The target was an iron-sulfur cluster assembly accessory protein from Corallococcus: MRKFHAAAVGADEMQDINTYAVVLAERHDGAGMRLEIQKSLSFDDQDRVGGMDTYCLCTESGACHYGGVTRWMVGESSIEVLLDARASSALGVDGGFQVEVSGQYLPILREALQRLLGT

The starting design was a 76-residue minibinder: MPENIEVRVYAEDGEDDLFRGPFKVIVKVDGEEYEAEVDDEELRKAIEKAREKASPLALAAAIEHVIRKEFLKSEQ

Predicted structure:
């Protein structure tokens, strides 16, 4: 499990560039550990053929992987995202992410994760 | 479809957070590193509009997302 405390959380729908994204970052300037989840608002046939018709997980290293979340949870002071073997390998993490957050971010994260990772 | 990819996007000679382009894309696939440019004026304009409304962290992630998809589609 990659574990860190996110001092900064951003979640926005950006219609002008057809994207919804959430970022949990260890530092406000984006330095340090990060978990990013990105998803297009709409998909075309190239996205479907290429396997890009879903969310993408990214880390601070630039590593990214489309799909692969097996379970996610929003707790009282953290979120947890578990990965399948391919995603874990691609992102360079063991099993997934456990990110501690201030309680003020939990409603935002619950909505964002349901939108990005929900069925 | 690449199994293990790392993608970084930045603008050469530009200001850090402006992403004015051309966008330089560094792609690492299974340990092999490739470099490409994405230069799309309509995309740059759309990014500037998004910048007015979105948080800096979410915008940076979205820019990476859009540029990565443009690169991957151009390779297919």
């Amino acid at each position: 499990m990659r574990k860190f405390h996110a001092a900064a959380v951003g979640a926005d729908e950006m219609q002008d560039i057809n994207t919804y994204a959430v970022v949990l970052a260890e530092r406000h300037d984006g330095a340090g550990m990060r978990l990013e989840i990105q998803k297009s608002l709409s998909f075309d046939d190239q996205d479907r053929v290429g396997g890009m018709d879903t969310y993408c997980l990214c880390t601070e290293s630039g590593a990214c992987h489309y799909g692969g979340v097996t379970r996610w949870m929003v707790g009282e002071s953290s979120i947890e995202v578990l990965l399948d073997a391919r995603a874990s390998s691609a992102l360079g993490v063991d099993g997934g992410f456990q990110v501690e957050v201030s309680g003020q971010y939990l409603p935002i994260l619950r909505e964002a994760l349901q939108r990005l990772l929900g069925t | 479809m690449p199994e293990n990819i790392e993608v970084r996007v930045y603008a050469e000679d530009g200001e850090d957070d402006l992403f004015r382009g051309p966008f330089k894309v560094i792609v690492k696939v299974d340990g092999e590193e490739y470099e490409a440019e994405v230069d799309d004026e309509e995309l740059r304009k759309a990014i500037e509009k998004a910048r007015e409304k979105a948080s800096p962290l979410a915008l940076a992630a979205a820019i990476e997302h859009v540029i990565r998809k443009e690169f991957l589609k151009s390779e297919q």

The site spanned several target strands and their neighbouring loops. The binder's second helix lay across it, from a nonpolar patch around target Val23 and Met14, past Glu36, Gln38 and Ser40, to the acidic Asp44 and Asp47. Its first helix met target Asp16 and Ile17, and its first strand ran beside target Gly62 to Cys64.

Every structure and binding outcome described here was predicted by computation, not measured. All mutations were made in the binder, each on the best sequence so far, called the working design.

## Positions 49 and 72

Lys49 to Arg with Leu72 to Glu left computed binding about the same. On the first helix, Arg49 added a salt bridge to target Asp16. On the second, Glu72 kept leucine's contact with target Met52 and hydrogen-bonded to target Tyr66. The cost of taking charged groups out of water may have offset these bonds, and neither mutation was kept.

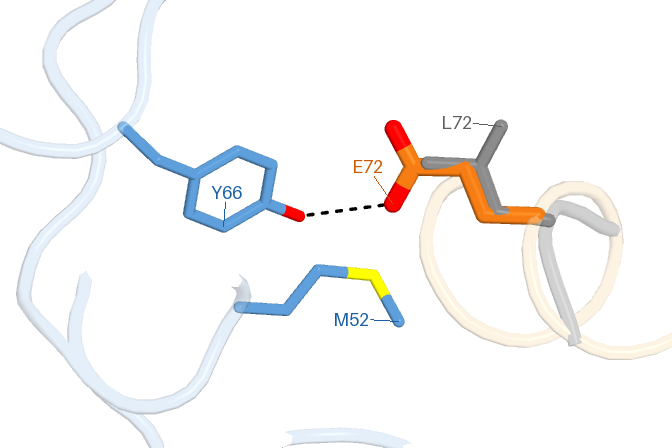
Leu72 to Glu, with the old side chain gray, the new one orange, and target Met52 and Tyr66 blue. Each close-up shows one of several predicted models, with close polar atoms joined by dashes; the description keeps to bonds found in a majority of the models.

## Position 72

Leu72 to Ile ranked level with the starting design and was set aside. Both side chains rested against target Met52, suggesting that this contact was indifferent to where the side chain branched.

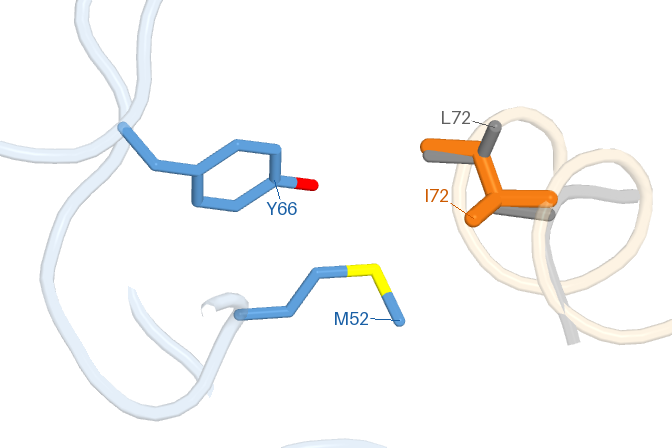
Leu72 to Ile beside target Met52 and Tyr66.

## Positions 62 and 72

Ala62 to Leu with Leu72 to Tyr was predicted to diminish binding severely. Ala62, in the second helix, had sat against target Met14 and Thr19, and Leu72 against target Met52, but the mutant could not be placed reliably on the target. Leucine may have been too large for alanine's space, although the tyrosine could also have been responsible.

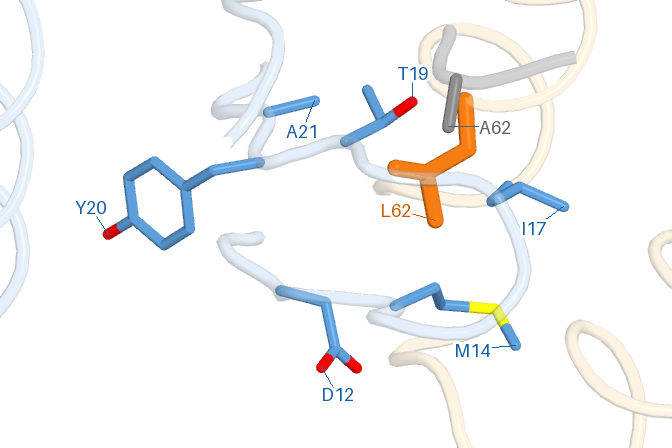
Ala62 to Leu among target residues including Met14, Ile17, Thr19 and Ala21.

## Positions 3 and 50

Glu3 to Asp with Ala50 to Leu was expected to enhance affinity, and this mutant became the working design. Asp3, in the opening loop, preserved a salt bridge with target Arg86. Leu50, on the first helix, retained alanine's contacts with target Met14 and Ile17 and also reached Asp16. Fuller coverage of those two nonpolar side chains was a plausible reason for the gain, but neither mutation was tested alone.

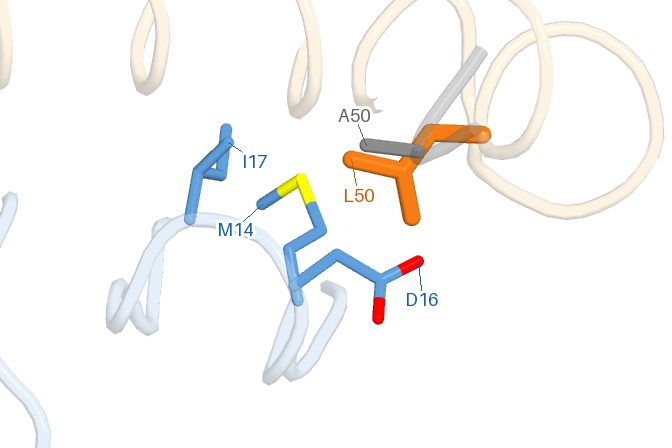
Ala50 to Leu with target Met14, Asp16 and Ile17.

## Positions 43 and 68

Leu43 to Tyr with Arg68 to Leu made no clear difference to the ranking. Tyr43, on the first helix, settled against target Ile17, which leucine had only grazed. Leu68, on the second, still touched target Cys64 but lacked arginine's hydrogen bonds to target Gln38 and Tyr66. A gain and a loss may have cancelled, and the pair was not adopted.

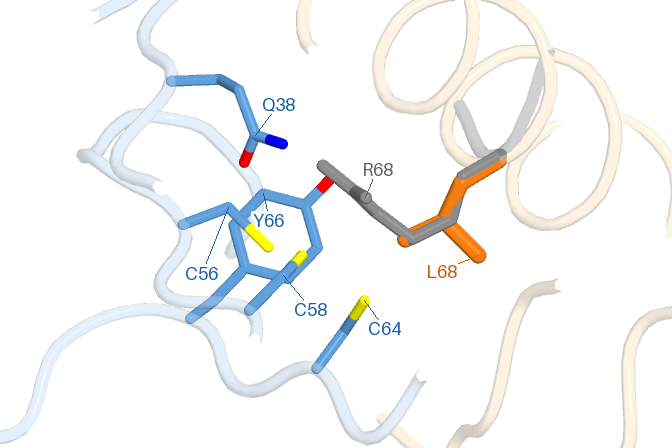
Arg68 to Leu near target Gln38, Cys56, Cys58, Cys64 and Tyr66.

## Position 58

With Ala58 to Thr, computed binding held steady. Alanine, early in the second helix, had touched target Ala11 and Asp12. Threonine also reached target Gly10, Ala21 and Val23 and hydrogen-bonded to Asp12, while binder Leu59 lost contact with target Met14. There appeared to be room here but little reward for filling it, and alanine stayed.

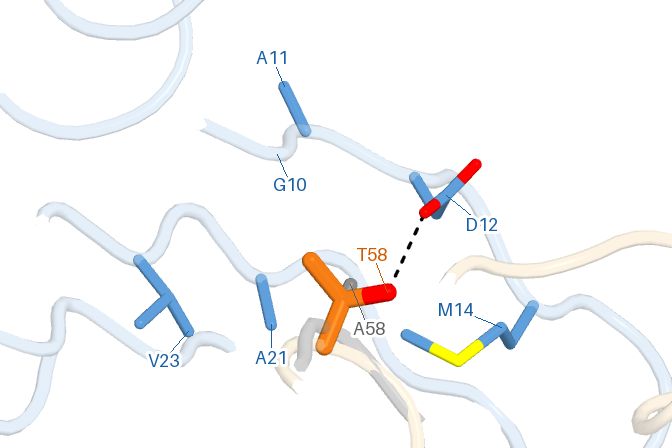
Ala58 to Thr amid target Gly10, Ala11, Asp12, Met14, Ala21 and Val23.

## Position 49

Lys49 to Arg alone ranked alongside the working design and was not retained. A glancing contact with target Asp16 became a salt bridge, but ion pairs at the rim of an interface compete with water, which may explain the lack of benefit.

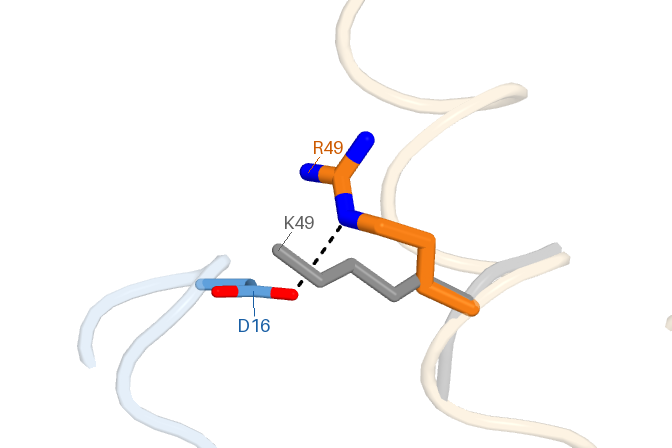
Lys49 to Arg opposite target Asp16.

## Positions 46 and 76

Ala46 to Ile with Gln76 to Glu was expected to reduce affinity. Ile46, on the first helix, touched target Ile17 as well as Asp16. At the binder's tail, Glu76 lost glutamine's faint contacts with target Gln46 and Gly50. Crowding at the target's Asp16 loop or added negative charge near its acidic patch could have been responsible; both mutations were dropped.

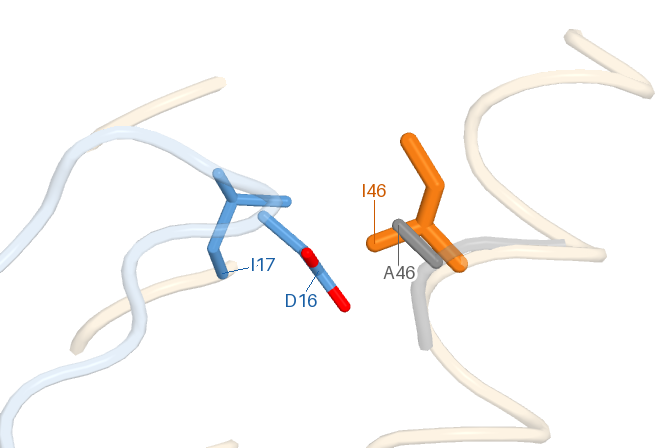
Ala46 to Ile next to target Asp16 and Ile17.

## Methionine at position 54

Ala54 to Met sent computed binding down. From the loop before the second helix, methionine touched target Asp12 and Met14, as alanine had. Distant contacts shifted, however: binder Phe19 met target Asp29 and Gly30, while binder Ile5 stopped packing against target Cys64. The larger side chain may have nudged the whole binder out of position.

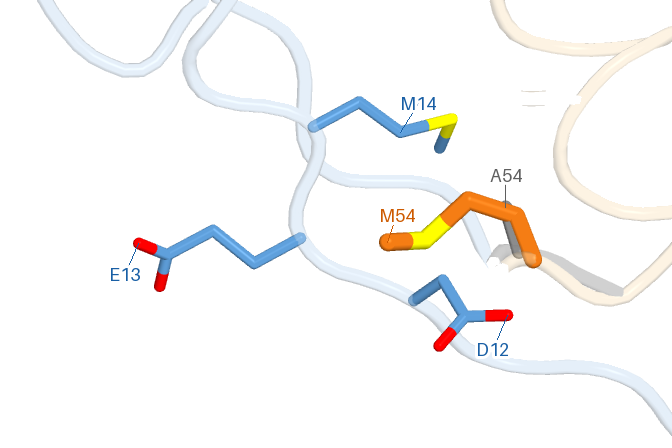
Ala54 to Met with target Asp12, Glu13 and Met14.

## Glutamate at position 54

Ala54 to Glu made the design less likely to bind, by the model. Alanine's contacts with target Asp12 and Met14 disappeared, and glutamate found no lasting replacement. Size was again a likely cause, perhaps compounded by repulsion from Asp12.

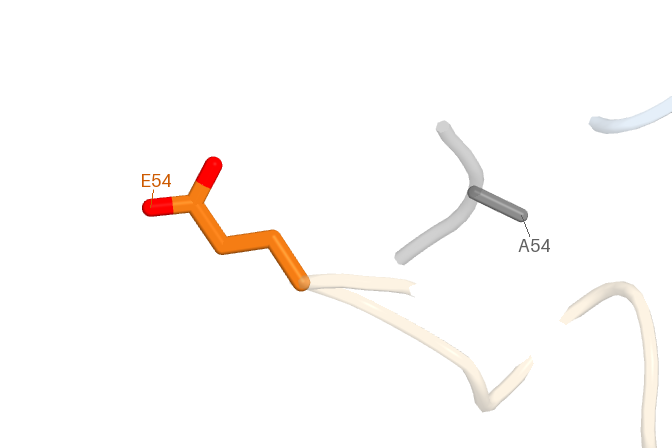
Ala54 to Glu, with the old binder laid onto the new pose and no target residue near enough to draw.

## Position 61

Ala61 to Val ranked lower than the working design. Alanine, midway along the second helix, had lain against target Glu36 and made a backbone hydrogen bond to target Gln38. Valine touched both and reached target Val23, but that bond was lost, as was the backbone pairing of binder Ile5 with target Cys64. Its branched side chain probably kept the helix from seating closely.

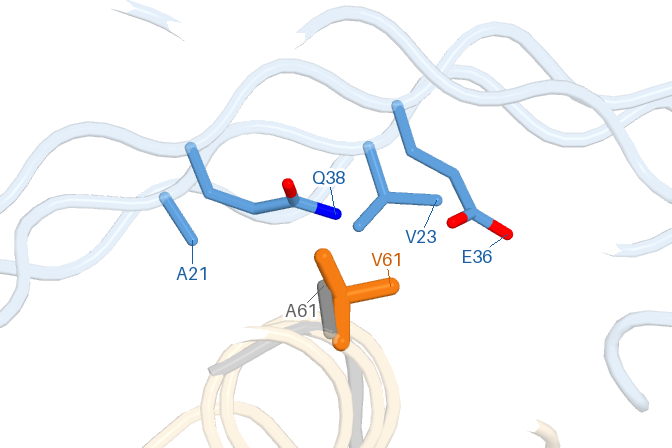
Ala61 to Val facing target Ala21, Val23, Glu36 and Gln38.

## Positions 5 and 54

Ile5 to Ser with Ala54 to Arg was predicted to diminish binding. In the first strand, Ser5 only brushed target Cys64, losing isoleucine's packing and backbone hydrogen bond. Arg54 gave up the contacts with target Asp12 and Met14. This fitted a size limit at position 54, though the strand mutation may have contributed.

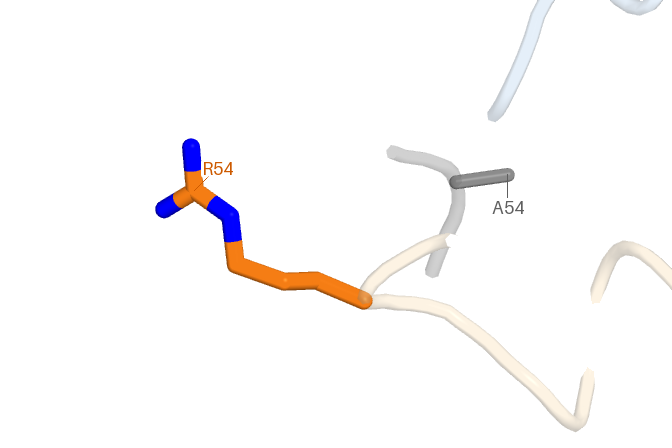
Ala54 to Arg, with the old binder overlaid on the new pose and no target residue within drawing range.

## Positions 54 and 57

Ala54 to Ser with Leu57 to Met left predicted affinity essentially unchanged. Ser54 held on to target Met14, though not Asp12. Met57, at the start of the second helix, added target Val9 to leucine's contacts with Ala8 and Val23. Serine seemed small enough to be tolerated, but neither mutation was carried forward.

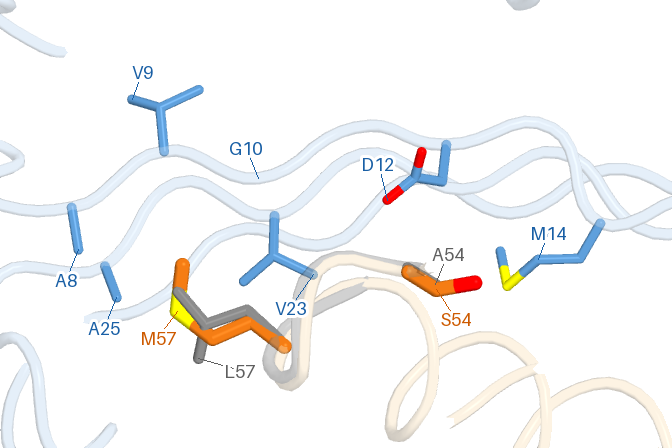
Leu57 to Met and Ala54 to Ser with target residues including Ala8, Val9, Asp12, Met14 and Val23.

## Positions 43 and 76

Leu43 to Phe with Gln76 to Ile ranked about the same, so the working design stood. Phe43 leaned on target Ile17, as tyrosine had, while the terminal Ile76 merely skimmed target Gly50. Neither mutant with an aromatic ring at position 43 had shown a net benefit.

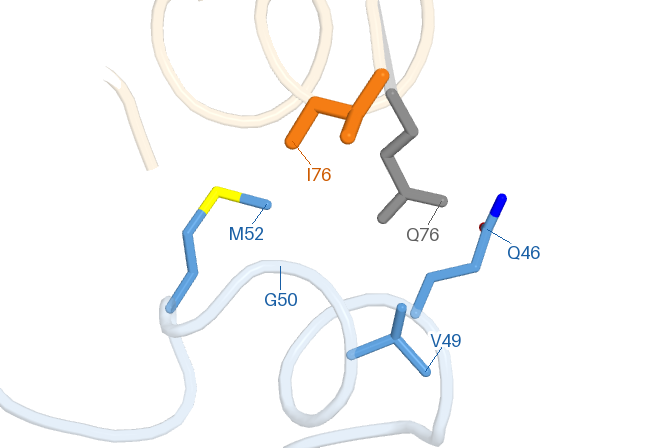
Gln76 to Ile near target Gln46, Val49, Gly50 and Met52.

## Position 23

Phe23 to Val was predicted to boost binding and joined the working design. Neither residue at this loop position made lasting contact with the target. Elsewhere, binder Arg8 gained contact with target Gly62, while binder Asp3 lost its salt bridge to target Arg86 and binder Ile5 its backbone bond to target Cys64. The contacts did not explain the improvement.

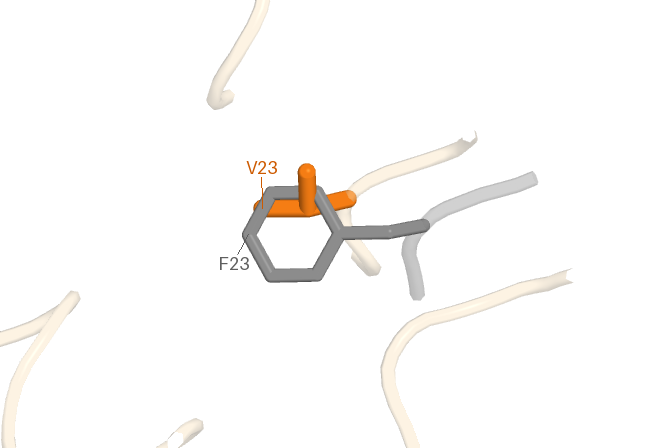
Phe23 to Val, with the old binder superimposed on the new pose and no target residue close enough to show.

## Positions 49 and 65

Lys49 to Arg with His65 to Phe produced no evident change in computed binding and was not kept. Lys49 already formed a salt bridge with target Asp16 in this working design, and arginine did likewise. In the second helix, Phe65 traded histidine's hydrogen bond to target Ser40 for broader packing that took in target Lys39, Cys56 and Tyr66.

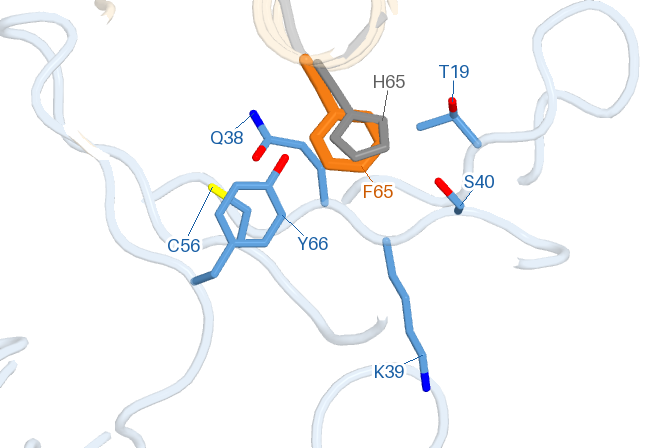
Binder His65 to Phe with target Thr19, Gln38, Lys39, Ser40, Cys56 and Tyr66.

## Position 64

Glu64 to Lys was expected to reduce affinity. Glutamate, on the second helix, had sat close to the like charge of target Glu36. Lysine turned that pairing into a salt bridge but came near the positive target Arg34. Reversing the charge apparently exchanged one repulsion for another, a reason to check every charged neighbour of a position.

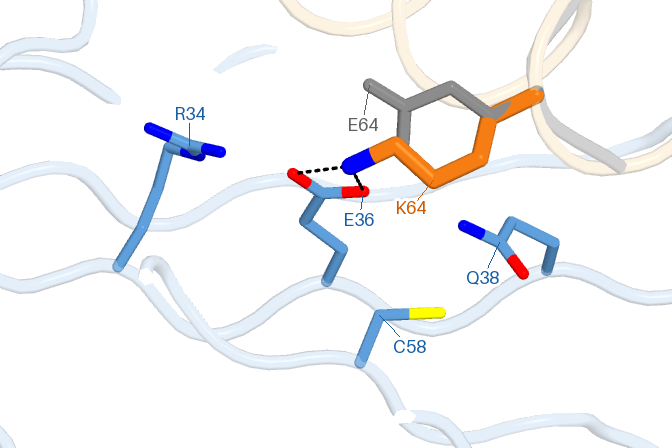
Glu64 to Lys near target Arg34, Glu36, Gln38 and Cys58.

## Positions 49 and 64

When Lys49 to Arg accompanied Glu64 to Lys, computed binding went down. Arg49 maintained the salt bridge to target Asp16, and Lys64 again paired with target Glu36 while approaching Arg34. Together with the single mutants, this pointed to Lys64 as the likely liability.

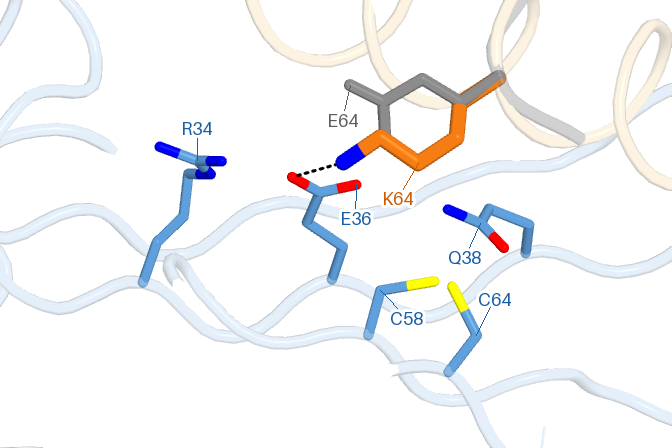
Glu64 to Lys with target Arg34, Glu36, Gln38, Cys58 and Cys64.

## Position 65

His65 to Phe alone was about as likely to bind as the working design, by the model. The ring kept histidine's contacts with target Thr19 and Gln38 and covered more surface, but the hydrogen bond to target Ser40 vanished, along with that from binder Arg68 to target Tyr66. Added packing seemed to balance lost polar bonds, and histidine remained.

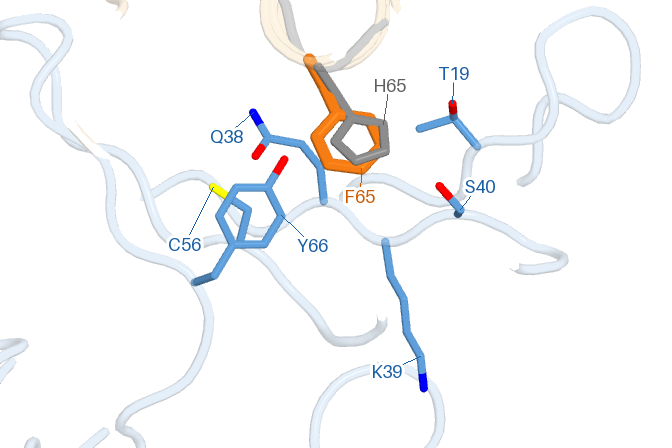
Binder His65 to Phe surrounded by target Thr19, Gln38, Lys39, Ser40, Cys56 and Tyr66.

## The final design

The best design overall carried Glu3 to Asp, Phe23 to Val and Ala50 to Leu. It ranked higher than the start, and its interface was predicted with confidence.

Its sequence was: MPDNIEVRVYAEDGEDDLFRGPVKVIVKVDGEEYEAEVDDEELRKAIEKLREKASPLALAAAIEHVIRKEFLKSEQ

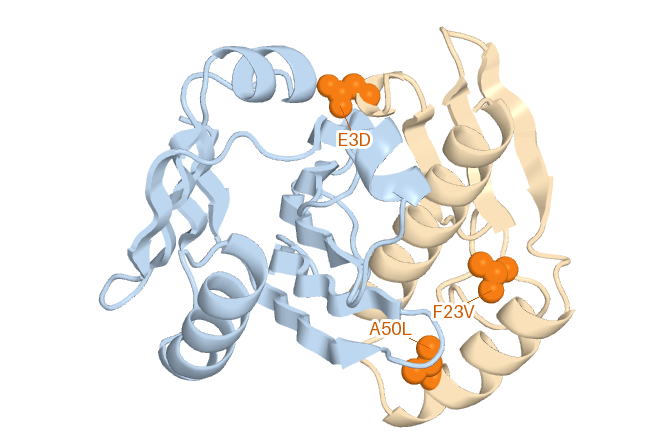
The final complex, with the target pale blue, the binder pale orange and the side chains that differ from the start as orange spheres.

## What the target wanted from a binder

The predictions favored a closely seated helix, with small side chains where it and the preceding loop approached the target. Alanine suited binder positions 54 and 61, and probably 62, although that evidence came from a double mutant. Around them, binder Leu50, Leu57 and Leu59 covered target Met14, Ile17 and Val23. The gains came from Leu50 together with Asp3, which ended up hydrogen-bonded to the target's His65, and from binder Val23, whose effect was presumably indirect.

Further along the helix, binder His65 and Arg68 hydrogen-bonded to target Ser40, Gln38 and Tyr66, though mutants with nonpolar replacements ranked similarly. Binder Lys69 and Lys73 supplied positive charge to the patch of target Asp44 and Asp47, but were never varied. Position 72 accepted leucine or isoleucine against target Met52.

The predictions argued against long side chains at position 54, valine at 61, lysine at 64, and the pairing of Ile46 with Glu76 or, above all, Leu62 with Tyr72. Extra contacts at positions 43, 49, 58 and 65 brought no clear gain, so the computed results favored preserving the close fit over simply adding interactions.